# Pairing a minibinder with a strand of uS10c

An exposed β-strand poses a twofold chemical problem. Its backbone needs hydrogen-bond partners in the right register, while the greasy and charged side chains around it each need suitable neighbours. Here the strand belongs to small ribosomal subunit protein uS10c from Thalassiosira pseudonana, and the partner is a 70-residue minibinder. All structures and binding effects below come from computation, not measurement.

Target sequence: MEIKPNEKIRVRLESFNHELLNTSCQKIMEITQNNNVDNVGVVSLPTDKRIYCVLRSPHVNKDSREHFEIRTHKRILEISYDSSVNIFDLLVKSDLPPGVLYRICLS

Starting binder: DNFRMEMLIFKAPDEKDGILRTYVNVDIREKNKDGSIDYFEMTMVDGRIVSMIAKSKEAMEKYMRMLGLQ

The two are predicted to dock like this:
């Protein structure tokens, strides 16, 4: 049964690899179309960047500091579905590639 | 605003054998009318529950039922 009576959820997909997000979105859309889901909307979010400043040596001068950037690509799928559909089971059964995270928040 | 659930689904290699497995992490927080907080945390690997922590047995049963696991 459903987690809550909710005919609409937002699935946030996160990955360091933009191509994997595209593949995962396509897979979810195919699975939802095959299982009587009414509508799937796609929203791209800005890439989340985290910048880390690391000193590699105790003999560091100001001009030799290094910066690492970690990029997390994000996309939201908004899925509208009939309460008879177990949407969480469909998402768990989806064949997602490694390196993609599905994040679902309800409130 | 008294109920919040976060679910994470991802595939990753098992640390022991390197086999790709599907992980589900669930985190539920719910504020009761008396102000107390019910909590439920669960991890599944390939559809099997491998850990579960809840405030009480009643909370555990409630949220497992909500998730369709009972």

In the starting model, binder M5, M7 and I9 form backbone hydrogen bonds with target L106, I104 and Y102, respectively. Their side chains also reach F88, L91 and V92 on a target helix. Binder E6 and K11 form salt bridges with target R103 and D95.

Each trial makes one or more replacements in the parent sequence, meaning the best design so far, and is judged against it. All replacements are in the binder.

## The paired strand and its neighbours

Trial 1 combines M5I and M7K, and this variant is predicted to bind the target far worse. In the parent, both methionines rest on target F88, with M5 also against L106 and M7 against I104. The variant has no reliable pose. A lysine charge in this greasy patch is a plausible cause, though the effect of isoleucine cannot be separated out.

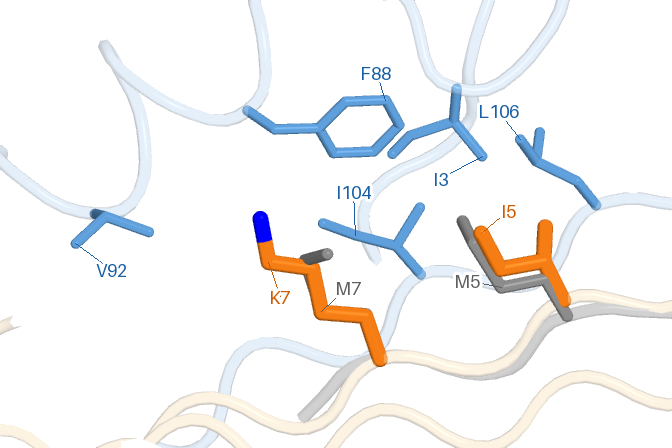
M5I and M7K overlaid on the parent's pose near target F88, I104 and L106, with old side chains gray, new ones orange and target residues blue. Each close-up shows one of several predicted models, with close polar atoms joined by dashes; the description keeps to bonds found in a majority of the models.

Trial 2 makes M7W, K11Y and L67Y, which are predicted to give a poorer binder than the parent sequence. Its placement on the target is uncertain. Tryptophan may crowd the space beside target F88 and I104, and tyrosine lacks the charge with which K11 pairs with target D95. Binder L67 has no steady contact to lose.

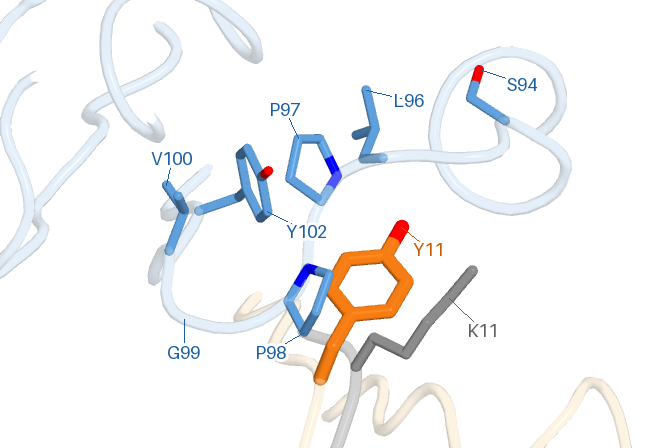
K11Y beside target L96, P97, P98 and Y102.

In trial 3, F10Y with M60R leaves the binder stronger in the prediction. Y10 lies against target L101 just as the phenylalanine does, while helix position 60 makes no lasting target contact in either form. Both replacements add polarity, but the contacts do not explain the gain. Both are carried forward.

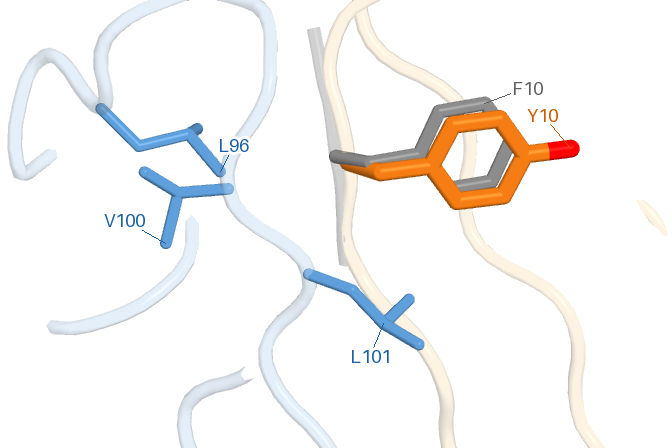
F10Y with target L96, V100 and L101.

In trial 4, the set E6A, L8M and K11D appears highly detrimental to predicted binding. No dependable pose emerges. Alanine cannot keep the salt bridge to target R103, and aspartate brings a like charge toward target D95, so electrostatics probably contributes. Methionine also replaces the leucine that covers target L101 and R103.

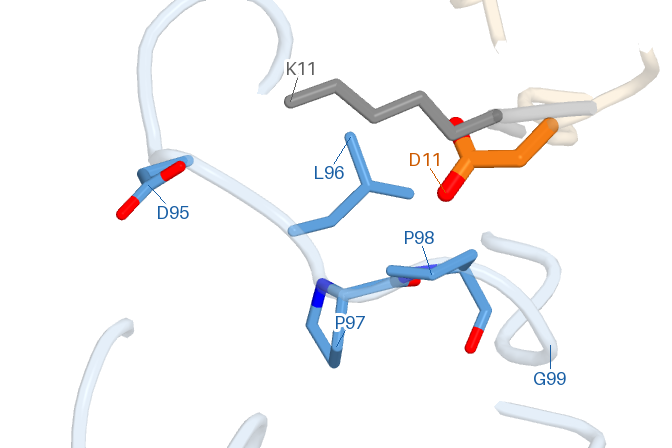
K11D overlaid on the parent's pose, near target D95, L96 and P98.

Trial 5 introduces F3Y and E6D, and the predicted hold on the target is looser. Binder F3 only grazes target L106 and S107, whereas Y3 settles against L106. D6 keeps the bridge to target R103 but no longer touches C105. Glutamate's extra length may therefore matter, although the tyrosine could also be responsible.

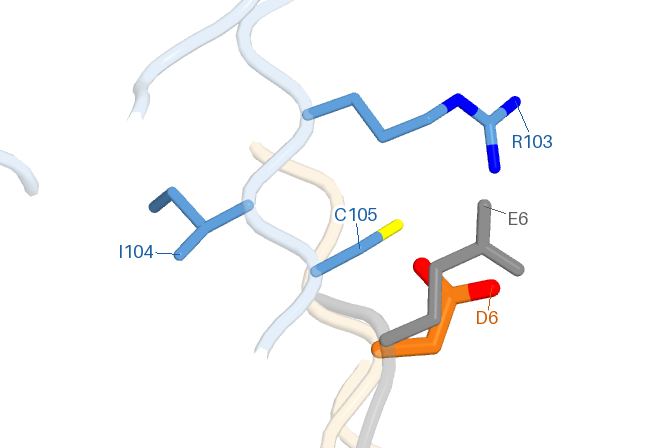
E6D beside target R103, I104 and C105.

## The binder's helix and the salt bridges

Trial 6 tests M66E alone, and the variant is predicted to bind about the same. This helix position contacts target M1 as methionine and target I3 as glutamate. Tolerance of a new charge suggests a peripheral, partly exposed contact. The parent sequence keeps M66.

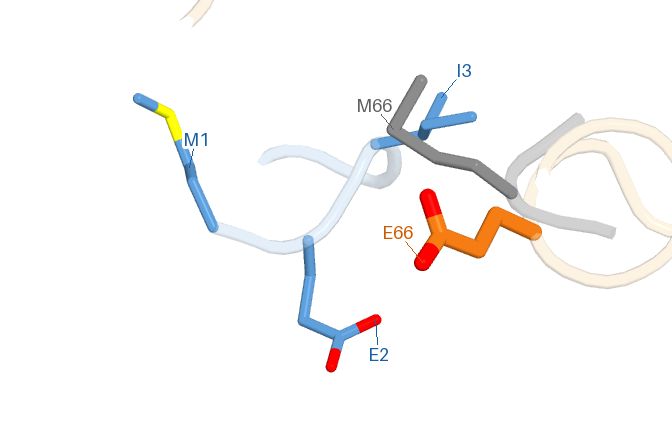
M66E near target M1, E2 and I3.

Trial 7 brings together M5L, E6F and E30W, which are expected to make a poorer binder. L5 retains target F88 and the backbone bond to L106, but gives up packing against L106. F6 touches target C105 yet cannot form a salt bridge with R103. Binder I9 also loses target V92, while position 30, on the second strand, stays uninvolved. Any of these losses could contribute.

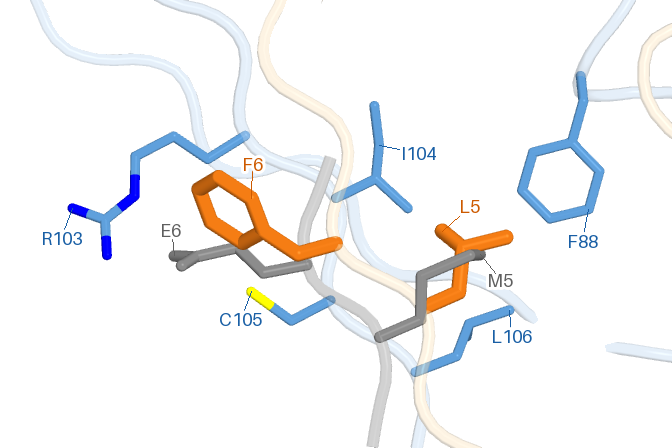
M5L and E6F with target F88, R103, C105 and L106.

In trial 8, E6S with K11A leaves the binder weaker by computation. The bridges to target R103 and D95 both disappear, and the short serine merely brushes I104 and C105. Binder A11 meets target L96 instead of P98, and binder I9 reaches L96 too. The new nonpolar contact apparently fails to make up for the lost charge pairs.

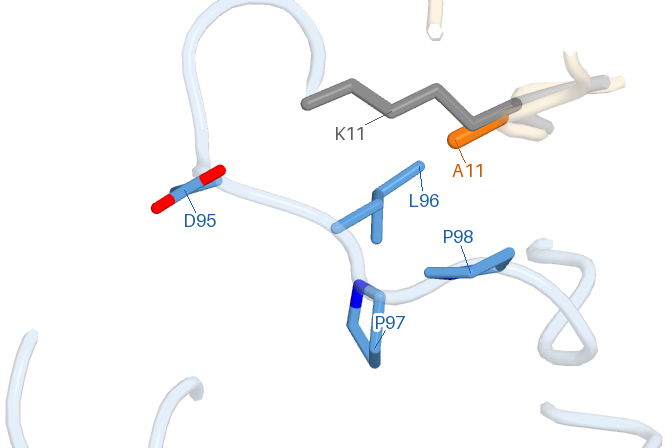
K11A beside target D95, L96, P97 and P98.

## The first strand and the P98 loop

In trial 9, the combination R4E, M5I and I9F appears detrimental to predicted binding, and its pose is unresolved. In the parent, R4 hardly reaches target L106, M5 lies on F88 and L106, and I9 fits against L91, V92 and Y102. A rigid ring may be too large at position 9, but M5I, shared with trial 1, is also a suspect.

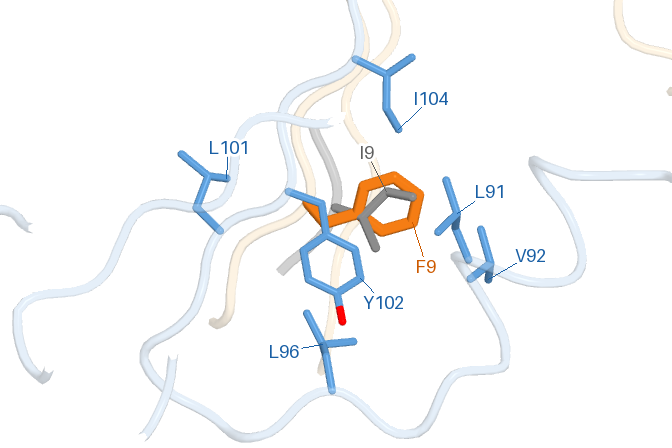
I9F overlaid on the parent's pose, among target L91, V92, Y102 and I104.

Trial 10 makes the single replacement F3N, and the modelled hold is looser. Phenylalanine skims target L106 and S107, while asparagine skims only S107. Such faint contacts explain little. The ring may shelter the end of the interface or support the binder's own strand.

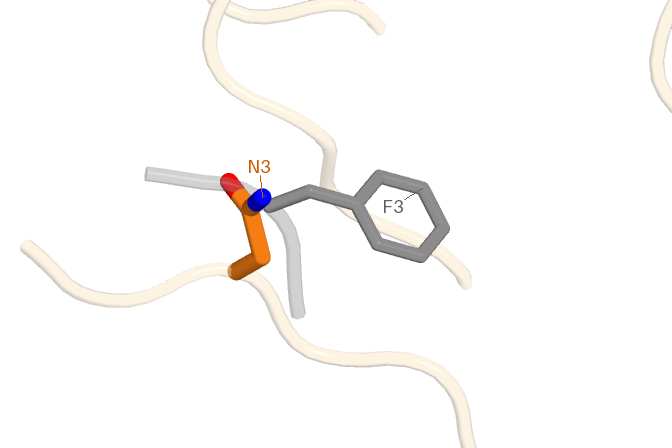
F3N, with no target residue close enough to be drawn.

Trial 11 tries L20F, and this variant is predicted to bind about as well as its parent. From the binder's second strand, either side chain rests on target P98. The proline seems content with either nonpolar partner, and L20 stays.

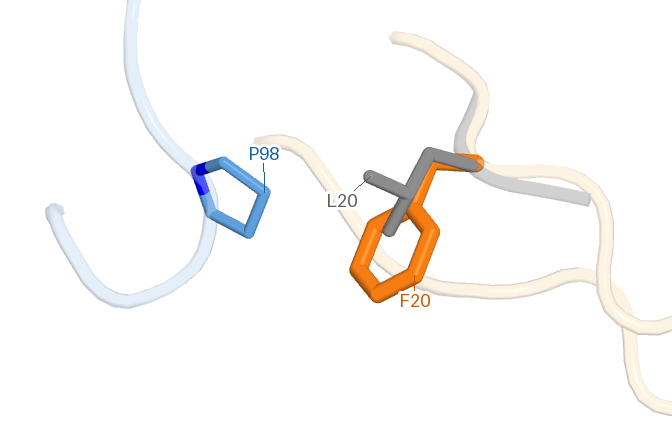
L20F next to target P98.

## Side chains along the paired strands

Trial 12 makes M5N alone, which is predicted to give a better binder than the parent sequence. Asparagine keeps the backbone bond to target L106, but its side chain contacts S107 instead of F88 and L106. Binder M7 and I28 now reach target L106, and binder L67 reaches F88, although E6 loses target C105. The smaller residue may let its neighbours close over the hydrophobic patch. N5 is carried forward.

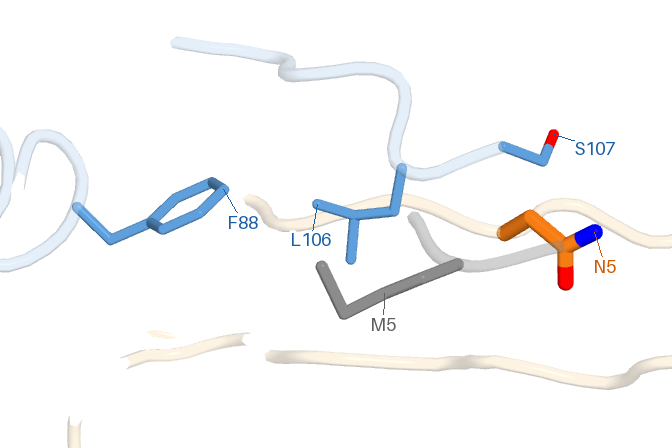
M5N with target F88, L106 and S107.

In trial 13, E6W with I9Y leaves the binder much weaker in the prediction, with no trustworthy pose. Tryptophan removes the charge that pairs with target R103. Tyrosine puts a large, polar-tipped ring where isoleucine nestles among target L91, V92, Y102 and I104. Either could disrupt the pairing.

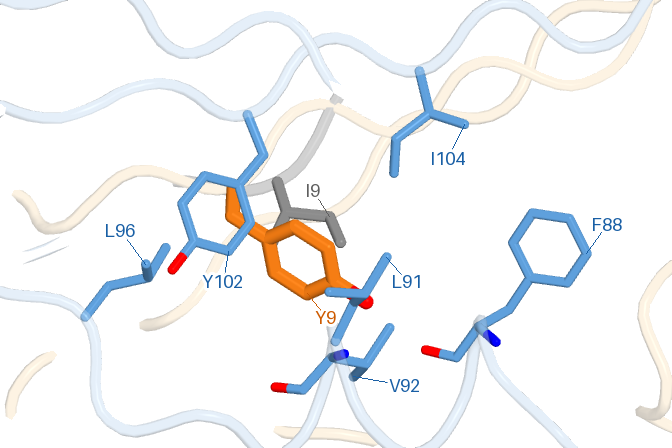
I9Y overlaid on the parent's pose, near target L91, V92, Y102 and I104.

In trial 14, I9Y with Y10L appears severely detrimental to predicted binding. Again the binder cannot be placed with confidence, this time with E6 intact. Leucine replaces the ring lying on target L101, which may matter. Still, every variant with an aromatic residue at position 9 loses its pose, suggesting that this pocket is too tight for a ring.

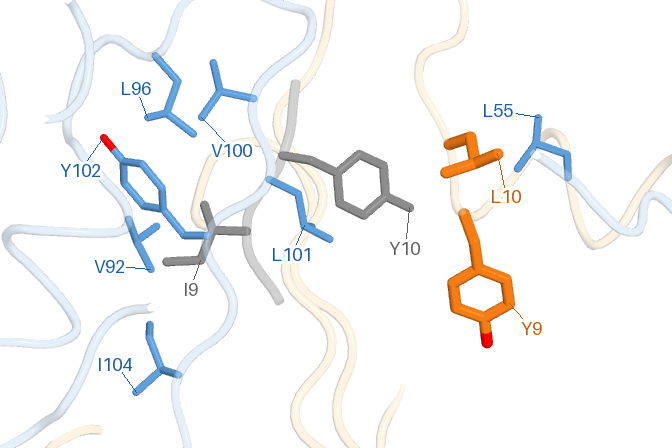
I9Y and Y10L overlaid on the parent's pose, with target V92, L101, Y102 and I104.

Trial 15 pairs L8M with L67M, and the computed hold is looser. M8 covers target L101 and R103 as leucine does. On the binder's helix, L67 sits against target F88, whereas M67 only brushes N86, F88 and D89. That slacker contact may explain the decline, though methionine's flexibility could carry a cost at either position.

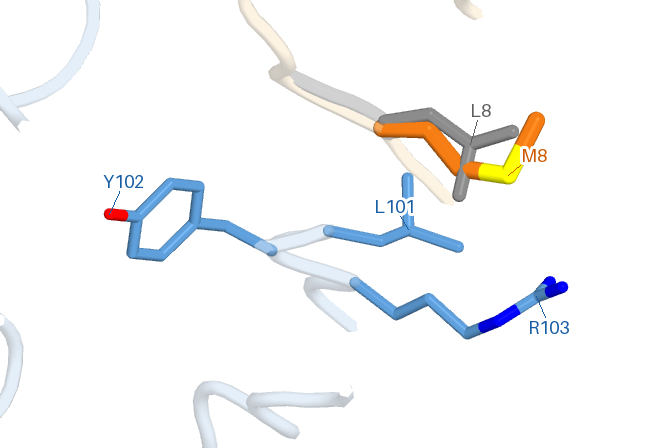
L8M beside target L101, Y102 and R103.

Trial 16 combines E6Q and M7Y, and the variant is predicted to bind far worse. Q6 still touches target R103 but, being neutral, forms no salt bridge. Y7 preserves methionine's contacts with target F88, I104 and L106, including the backbone bond to I104. Binder V24, M44 and L69 even gain contact with F88. More contact evidently need not mean a better fit, and the missing charge or a crowded ring may outweigh it.

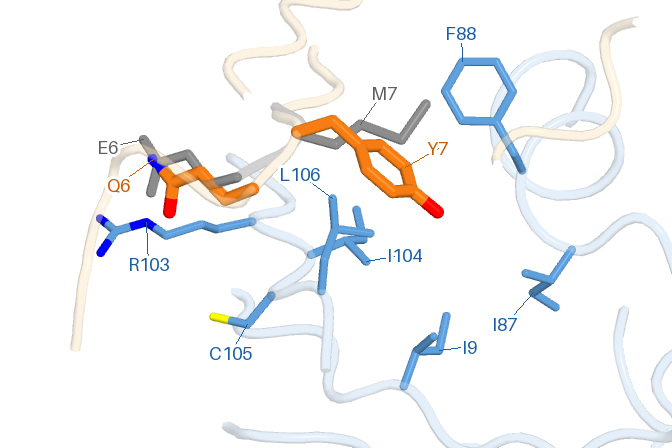
E6Q and M7Y with target F88, R103, I104 and L106.

## The strand pair toward L106 and S107

Trial 17 makes N5M, L8I and A54P, which together are predicted to give a better binder than the parent sequence. The restored M5 packs against target F88 and L106 again, in place of asparagine's contact with S107. I8 keeps target L101 and R103, and loop position 54 has no steady contact before or after. Binder E6 regains target C105 and binder L69 meets D89, while binder M7 and I28 lose L106 and Y10 loses L101.

Isoleucine's preference for strands or proline's stiffening of a loop may help. Since asparagine outperforms methionine in trial 12, the gain cannot simply be credited to M5. All three replacements are carried forward.

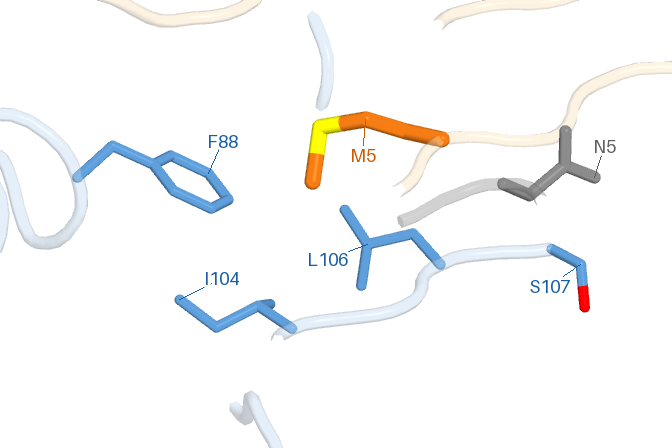
N5M with target F88, I104, L106 and S107.

In trial 18, D1S with Y23R leaves the binder stronger by prediction. S1 lightly touches target S107, where aspartate has no steady contact, and position 23 on the second strand engages the target in neither form. Both replacements make the binder's net charge more positive, but the contacts offer no clear explanation. Both are kept.

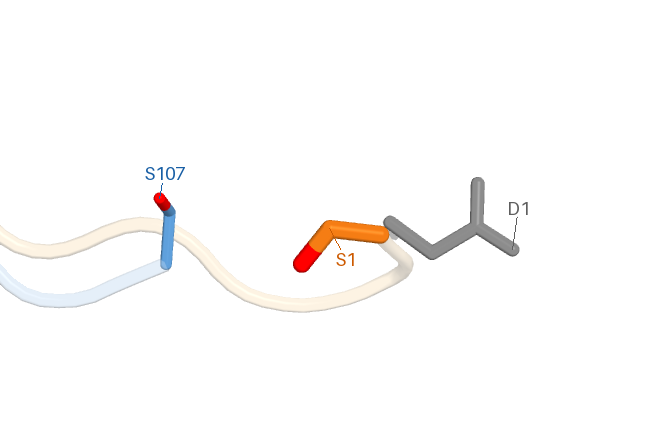
D1S near target S107.

## The resulting complex

The design from trial 18 is the best overall, with a confidently modelled interface and far better predicted binding than the start. It differs from the starting binder by D1S, L8I, F10Y, Y23R, A54P and M60R.

Final binder: SNFRMEMIIYKAPDEKDGILRTRVNVDIREKNKDGSIDYFEMTMVDGRIVSMIPKSKEAREKYMRMLGLQ

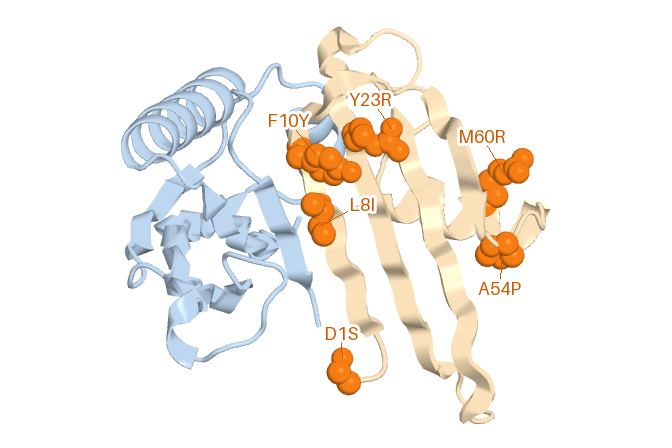
The whole final complex, with the target pale blue, the binder pale orange and side chains that differ from the start as orange spheres.

## What the target wants

The predictions favor a strand whose positions 5, 7 and 9 hydrogen-bond to the backbone of target L106, I104 and Y102. The preferred side chains are flexible methionine at 7, against target F88, V92 and I104, and compact isoleucine at 9, against L91, V92 and Y102. Position 5 accepts methionine or asparagine, with different packing around each.

They also favor glutamate at binder position 6 for target R103 and lysine at 11 for target D95, with isoleucine or leucine at 8 over target L101 and R103. Around this core, binder L20 covers target P98, V24 and M44 meet V92, and L67 rests on F88. Binder G68 hydrogen-bonds through its backbone to target N86, and L69 contacts D89. Positions 20 and 66 each tolerate the alternative tried.

The predictions disfavor rings at 7 or 9, lysine at 7, isoleucine at 5, methionine at 8 and any tested departure from E6 or K11, although all of these occur only alongside other replacements. F3N is unfavorable on its own, so even a residue at the fringe of the interface deserves care.